The site on this Veillonella mobilization protein posed a problem of mixed chemistry. Its largely helical surface set hydrophobic side chains among amides, hydroxyls and charges of both signs, so a binder had to cover nonpolar patches without stranding the polar groups beside them. All structures here were computed models, and every binding outcome was a prediction drawn from them.

Target sequence: MKVDSKSKRLNLRLTEDEIQFIESQANMCEMSVSEYIRRCSLNTEKIVIVDPKRLIAFLLGNIYQALSNNTALTKDDKKVISSELTKVVDTLNKTIMELK

Starting antibody Fv: VH: QVQLQESGPGLVKPSETLSLTCTVSGGSISNSKDEWGWIRQPPGKGLEWIGSIDYRGDAGYNPSLKSRVTISVDTSKNQFSLKMNSMTAADTAVYYCARSTLLPDPRSGWLEYGYFDYWGQGTLVTVSS VL: QSALTQPPSVSGAPGQRVAISCTGSSANIGYGSGVHWYQQLPRTAPKLLIYGNSNRPSGVPDRFSGSQSGTSASLVITGLQPEDEADYFCQSFDLREWAPVFGTGTKVTVL

Here is the predicted structure of the unmutated complex.
């Protein structure tokens, strides 16, 4: 059975929590689940982040500057905090690359 | 202008402790925006950061050296010092003291973090029996 | 701990352009740490040449320039002069160790 691309279906398997979240979001926007998913995935105005790596670098710069200026923490404390922050950033970058 | 001068013995026997002092003039070691570092250079080789200390006495160390290095500060004498235990021939190097100046700019400040703007002349420390 | 990687040597004739690369990791360059450069003339202490990727301290000629992209940085010398013959070191700040890290050094030879 052939249909044009506008008639095609996308089937998704979701957990109970995922479908409840999506249904709640669509309801708050006063639209169907299908329309909500289409807008979020295809036609939503993208958040204007020209380059996610630049945004991450900007946010990290502000955090590291605040950390470096802190006079109550020791260098060992700053090392622990910065090491953990680096792990979070590694995960974010990996997640962003996987979404492309 | 800030000036730094290393002082201490040029010769150390194996297994003994190196003790160096850096005297700062033309500036104050008590500046909360500065850090004071020790860097060494084996003959014909590259630069190795040993450790740094601030006016509070808060020190950070190169992990590969941490077990045998102590850096201290004496703000009343405008000096900071290096002690390195258990010296071996591999520790023969020129030892530099240097200032790390923090110039945080809210718009770009992190990019300017952690460089060494003033260096002492360096002192050669030879480990020999 | 781990050094930034630089070529062991580069060379050029007077008046030419040379470039020195400095390659690191995400934690020491890629996540936004500035790259600084030092010139070490024979038998002298290192002297700050570039800080924060591209800034020149007072007294450093504009033929020295720096840049950074990704996990790498570059020092460029245009109009190469005999007095530029020296060792050049990059340095950044490693975010995992909260500590400075130096490059392996590059000898610039003027032919």

Binder residues are marked VH or VL and numbered sequentially along each chain; unmarked residues are the target's. Each variant was built on, and compared with, the best design up to that point, called the parent sequence.

The first variant combined VH R56W in CDR-H2 with VL R96E in CDR-L3. VH R56 had rested on T71 and hydrogen-bonded to the backbone of T71 and L73, while VL R96 lay against T86 and formed a salt bridge with D90. Compared with the parent sequence, the pair produced looser predicted binding. The tryptophan kept only the packing on T71, and the glutamate, unable to pair with an aspartate, merely grazed the target. Either loss of polar contact could have been responsible.

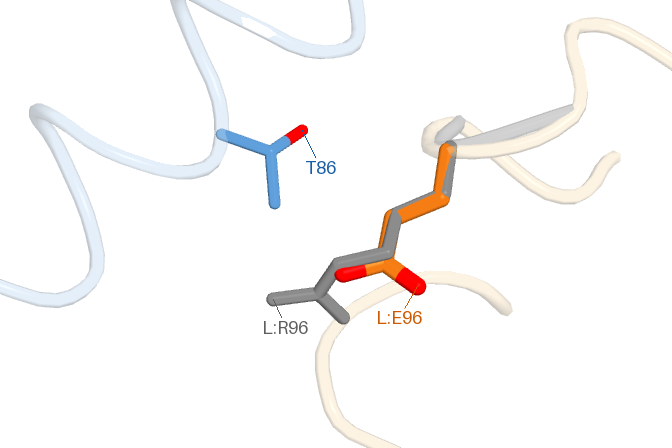
VL R96E near T86, with the old binder laid onto the new pose; in the close-ups the old side chain is gray, the new one orange and target residues blue. The close-ups each come from a single predicted structure, whose polar contacts are dashed; the discussion ignores those that don't recur across predictions.

Next came VH A59F, at a position that just brushed K75, and VL Y31L. This CDR-L1 tyrosine had lain across L60, T86, V89 and D90, hydrogen-bonding to D90 and N93. The variant was predicted to underperform the parent sequence by a wide margin. Leucine packed only on V89, the phenylalanine gained nothing, and a framework salt bridge from VH K66 to D76 disappeared. Losing the tyrosine's ring and hydroxyl together seemed the likeliest cause.

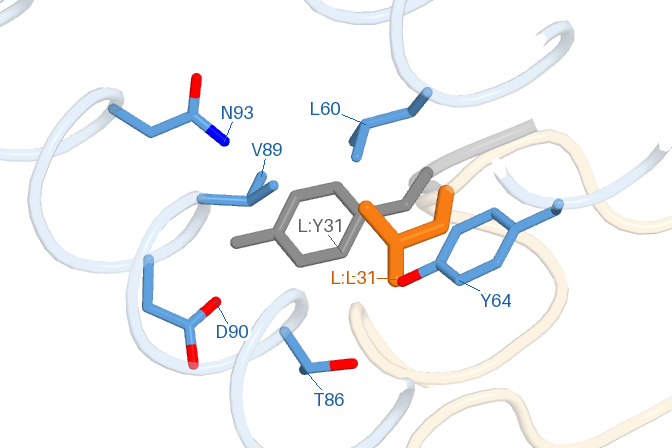
VL Y31L with L60, T86, V89, D90 and N93.

VH R56F replaced the arginine on the T71 loop, and VH Y113V the CDR-H3 tyrosine that rested on S68. Predicted affinity went down. Phenylalanine made no consistent contact and valine hardly reached S68. Like tryptophan before it, phenylalanine probably could not reproduce the arginine's hydrogen bonds to the loop backbone, though the shorter valine may have shared the blame.

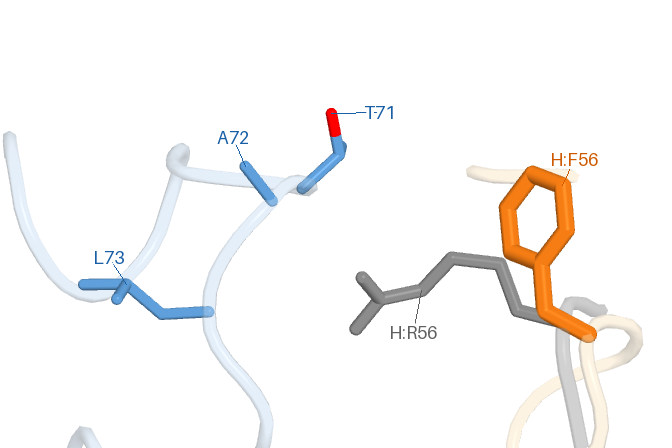
VH R56F beside T71, A72 and L73.

VH D54I altered an aspartate at the fringe of K75, and VL Y31N the tyrosine spanning L60 to N93. With these substitutions, modeled affinity fell steeply. The complex could not be placed with confidence, so individual contacts were unreadable. In principle, asparagine could hydrogen-bond but offered little of the ring's reach or nonpolar surface.

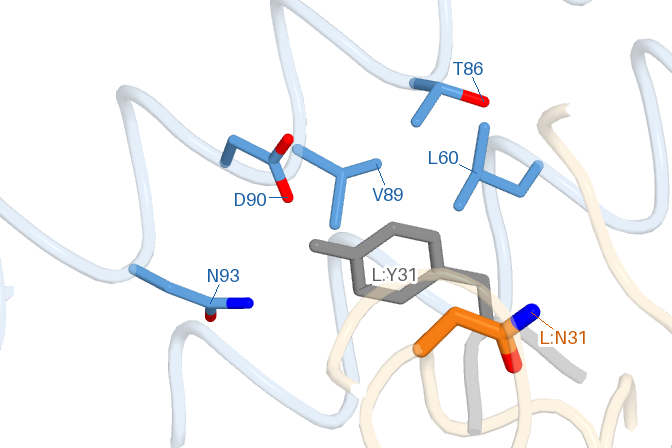
VL Y31N with L60, T86, V89, D90 and N93.

VH D105L, where the aspartate skimmed Q65, was paired with VL W98H, where the CDR-L3 tryptophan nestled among L67, S68, K78, K79 and S82. Predicted recognition of the target was much poorer than in the parent sequence. Histidine retained only the lysine contacts, and a new backbone hydrogen bond from VH L105 to Q65 did not compensate. The smaller ring apparently left the pocket underfilled.

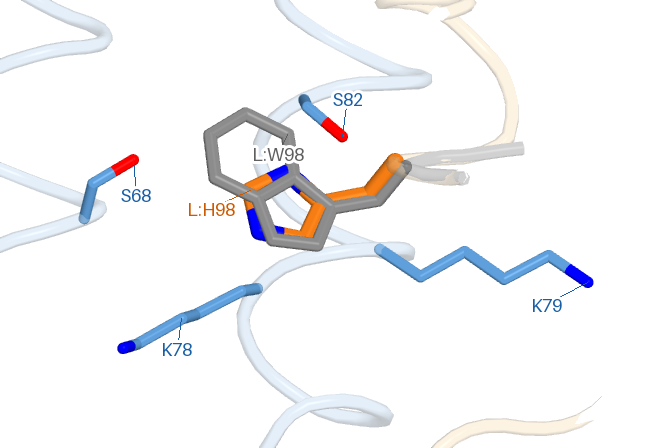
VL W98H with S68, K78, K79 and S82, the old binder laid onto the new pose.

VL W98D changed the same tryptophan, alongside VH D58L. That CDR-H2 aspartate had packed on T74 and K75 and held the lysine through both a salt bridge and backbone hydrogen bonds. All told, the variant was expected to bind far more weakly. No reliable pose emerged. An aspartate among lysines was electrostatically reasonable, but presumably could not replace the indole's bulk, and the leucine removed a charge partner of K75 at the same time.

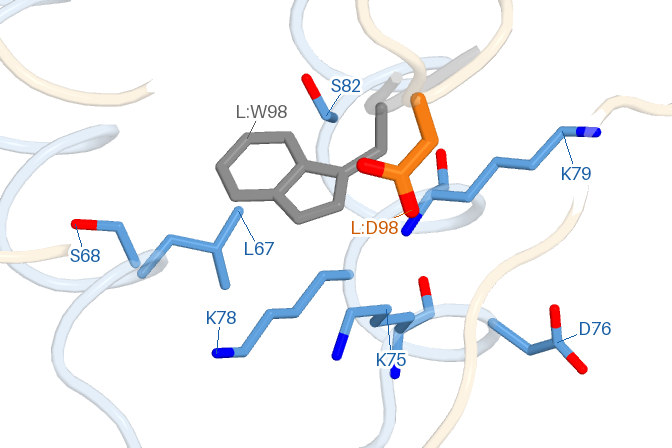
VL W98D with L67, S68, K78, K79 and S82, the variant laid onto the earlier design's pose.

VH D54Y, on the edge of K75, was made together with VH Y113T, at the contact with S68. They produced looser binding in the prediction. Threonine lost steady contact, and the new tyrosine only brushed T71 and K75. Nearby, VH D58 lost its salt bridge and VH R56 its hydrogen bond to T71, suggesting that the larger ring had disturbed CDR-H2.

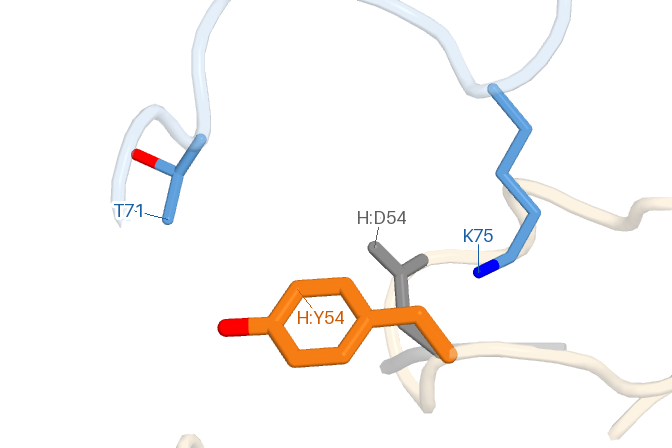
VH D54Y near T71 and K75.

VH E35D shortened a CDR-H1 acid that formed a salt bridge with K75, while VL F93L changed a CDR-L3 residue with no steady target contact. This binder was predicted to outperform the parent sequence, and both substitutions were carried forward. The aspartate kept the salt bridge and the leucine stayed off the target, but CDR-H3 changed its grip. VH W110 gave up its packing on G61 and Y64, VH L111 settled on Y64 and Q65, and the backbone of VH E112 hydrogen-bonded to Q65. The benefit was probably indirect and could not be assigned to either substitution alone.

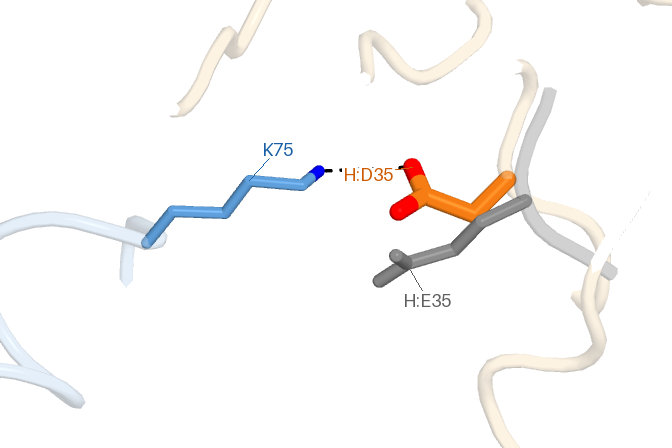
VH E35D with K75.

Within CDR-H3, VH P104N replaced a proline resting on Q65, and VH W110Q a tryptophan that now only skimmed G61, N62 and Q65. Predicted affinity went up, and this variant became the parent sequence. Asparagine kept the Q65 packing and added a backbone hydrogen bond to N69, while glutamine remained peripheral. VH P106 packed on A66, and the backbones of VH G109 and VH Y113 bonded to N62 and Q65 respectively, although VH D58 lost its salt bridge. Releasing the proline's constraint, shedding an underused indole, or both may have let the loop fit this amide-rich surface.

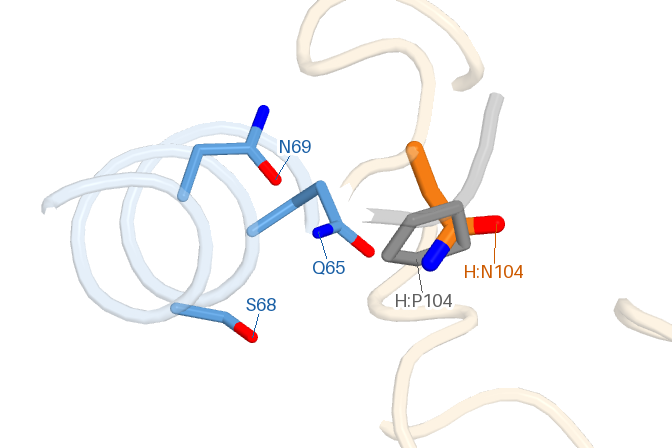
VH P104N with Q65, S68 and N69.

VH D54N neutralized the aspartate near K75, and VL G32E put a side chain on a CDR-L1 glycine that lay close to A57 and G61. Computed affinity fell sharply. The glutamate packed on A57, but CDR-H3 lost its contact with A66 and backbone bonds to N62 and Q65. A charged group in so tight a spot may have displaced the loop, though the missing charge near K75 could also have mattered.

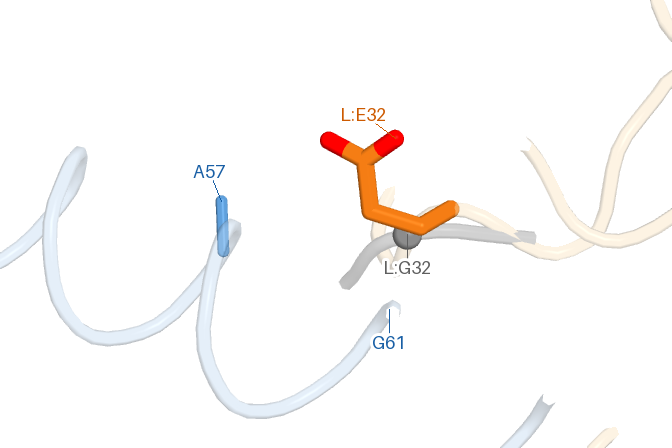
VL G32E beside A57 and G61.

VH E112T changed a residue whose backbone bonded to Q65, and VL Y31E the tyrosine lying over L60, T86, V89 and D90. Modeled recognition was far poorer than in the parent sequence. Threonine made no lasting contact, and glutamate kept only the hydrogen bond to N93. As with leucine and asparagine here, the missing ring was a plausible cause, now compounded by an acid near D90.

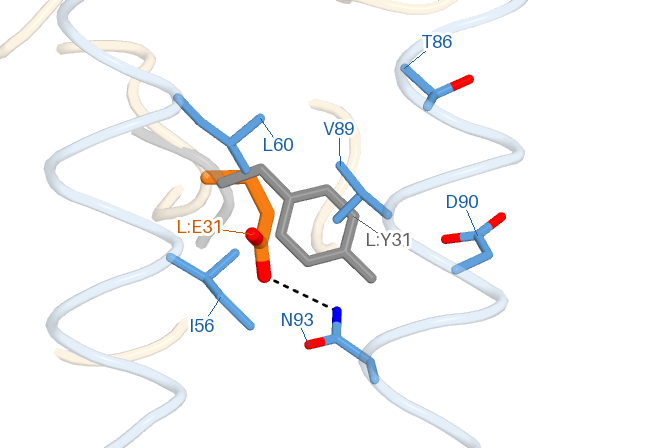
VL Y31E with L60, T86, V89, D90 and N93.

VH I53P, at a CDR-H2 position marginal to K75, accompanied VH Y113F, where the tyrosine packed on S68 and bonded through its backbone to Q65. Overall, the variant was predicted to bind much more weakly. Phenylalanine preserved the packing but not the bond, VH D58 lost a backbone bond to K75, and VH L103 and VH N104 lost their hold on N69. The proline may have distorted CDR-H2, but its effect was inseparable from that of the missing hydroxyl.

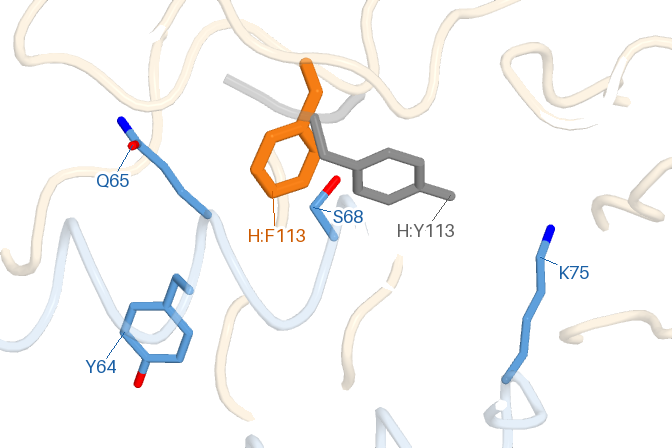
VH Y113F with Y64, Q65, S68 and K75.

VH S108T and VH Q110W altered CDR-H3 residues that lightly touched N62 and its surroundings, the second restoring the original tryptophan. Relative to the parent sequence, they gave looser predicted binding. The tryptophan's backbone bonded to Q65 and VH N104 gained hydrogen bonds, but VH P106, VH G109 and VH L111 lost contacts with A66, N62 and Q65 respectively. Added bulk in this stretch seemed to favor a poorer seating of the loop.

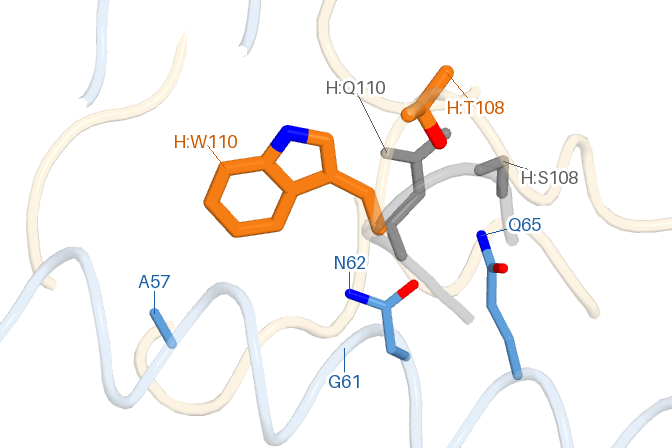
VH Q110W and VH S108T with G61, N62 and Q65.

Two CDR-H3 leucines were changed in VH L103T and VH L111F; the first had packed on N69, the second on Y64 and Q65. This binder fell far short of the parent sequence in predicted binding. Phenylalanine extended its packing to G61 and S68, but threonine lost the target, and VH N104 and VH P106 lost contacts too. A broader local contact apparently could not offset the loosening of the rest of the loop.

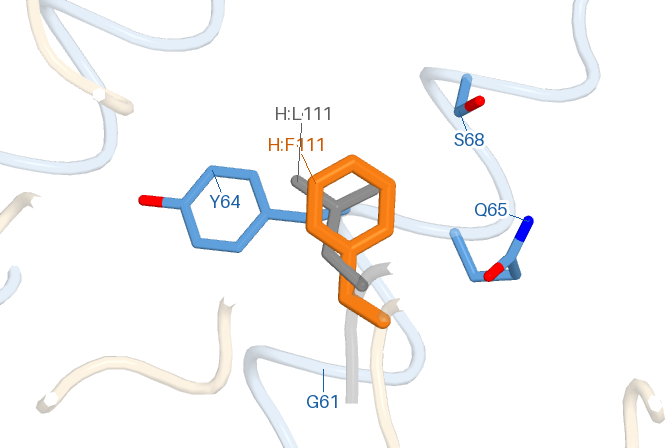
VH L111F with G61, Y64, Q65 and S68.

VH L111R, at the leucine on Y64 and Q65, was then combined with VH Y113F, at the tyrosine on S68. Predicted affinity went down a long way. Arginine left that patch to bond with the backbone of A57, and phenylalanine spread onto Y64 and Q65, while the loop lost backbone bonds to N62 and Q65. A long, charged side chain was probably a poor substitute for leucine's compact fit.

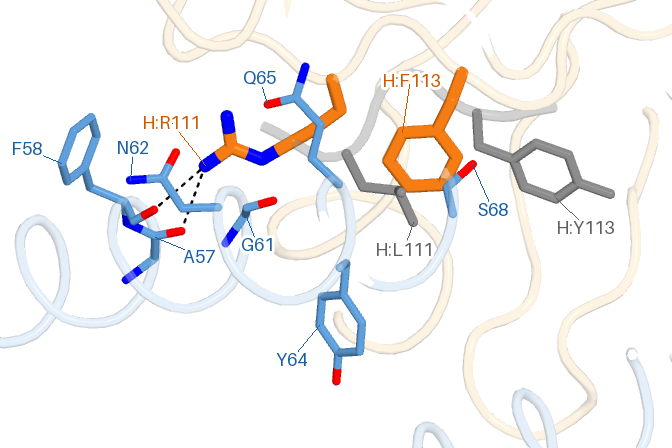
VH L111R and VH Y113F with A57, Y64, Q65 and S68.

VH D54G removed the side chain bordering K75, and VH G109L replaced the glycine whose backbone bonded to N62. Expected affinity dropped markedly. Leucine packed on F58, but the N62 bond went, as did loop contacts with A66 and Q65. Glycine may have allowed a turn that leucine could not adopt, although every variant lacking VH D54 had also fared worse.

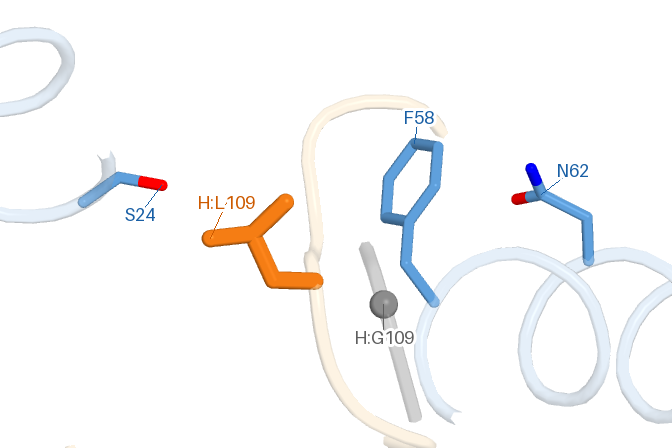
VH G109L with S24, F58 and N62.

VH N104K and VH L111R replaced the asparagine that engaged Q65 and N69 and the leucine on Y64 and Q65. Predicted recognition was much poorer than in the parent sequence. Lysine only grazed the asparagine's partners, and arginine found no stable contact. Neither cation had an acidic partner on this uncharged patch, which may explain why the loop's hold on N62, Q65 and A66 also slipped.

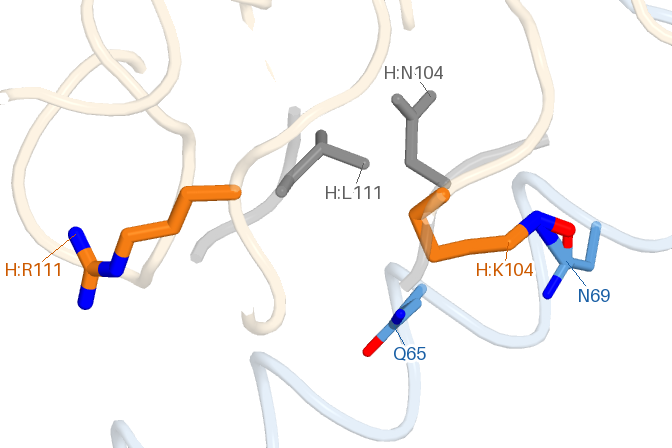
VH L111R and VH N104K with Q65 and N69, the old binder laid onto the new pose.

VH L102F changed a leucine loosely neighboring Q65, S68, N69 and K75, and VH L103M the leucine packed on N69. On balance, the variant was predicted to bind about as well as the parent sequence, which was retained. Phenylalanine stayed peripheral, and methionine kept the N69 packing that threonine had lost, suggesting that a sufficiently long nonpolar side chain would serve there.

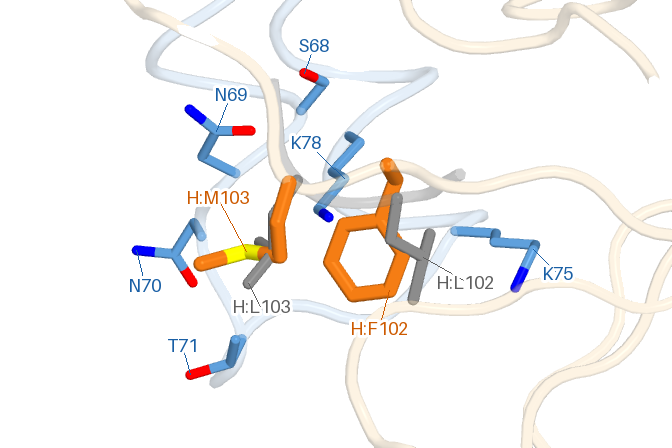
VH L102F and VH L103M with S68, N69, T71 and K78.

The best design overall carried VH E35D, VH P104N, VH W110Q and VL F93L. It was predicted to bind far better than the starting Fv, with a confidently modeled interface.

Final sequence: VH: QVQLQESGPGLVKPSETLSLTCTVSGGSISNSKDDWGWIRQPPGKGLEWIGSIDYRGDAGYNPSLKSRVTISVDTSKNQFSLKMNSMTAADTAVYYCARSTLLNDPRSGQLEYGYFDYWGQGTLVTVSS VL: QSALTQPPSVSGAPGQRVAISCTGSSANIGYGSGVHWYQQLPRTAPKLLIYGNSNRPSGVPDRFSGSQSGTSASLVITGLQPEDEADYFCQSLDLREWAPVFGTGTKVTVL

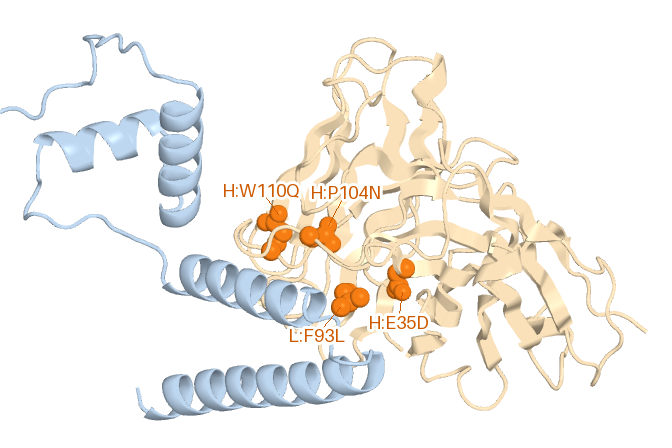
The final complex, with the target pale blue, the binder pale orange and side chains that differ from the start as orange spheres.

Since substitutions always came in pairs, preferences at single positions remained inferences. The predictions favored large aromatics on the light chain: a tyrosine at VL 31 to cover L60, T86 and V89 while bonding to D90 and N93, and a tryptophan at VL 98 among L67, S68, K78, K79 and S82. Charges were best kept complementary, with VL R96 facing D90, VL E97 facing K79, and aspartates at VH 35, 54 and 58 around K75. An arginine at VH 56 suited the backbone of the T71 loop better than an aromatic did.

Along N62 to N69, the predictions favored a closely seated CDR-H3 making backbone hydrogen bonds, with leucine or methionine at VH 103, asparagine at VH 104, glycine at VH 109, glutamine at VH 110, leucine at VH 111 and tyrosine at VH 113. They argued against shrinking the light-chain aromatics, crowding the glycines at VL 32 and VH 109, placing cations against Y64 and Q65, or buying one extra contact at the expense of the whole loop's fit.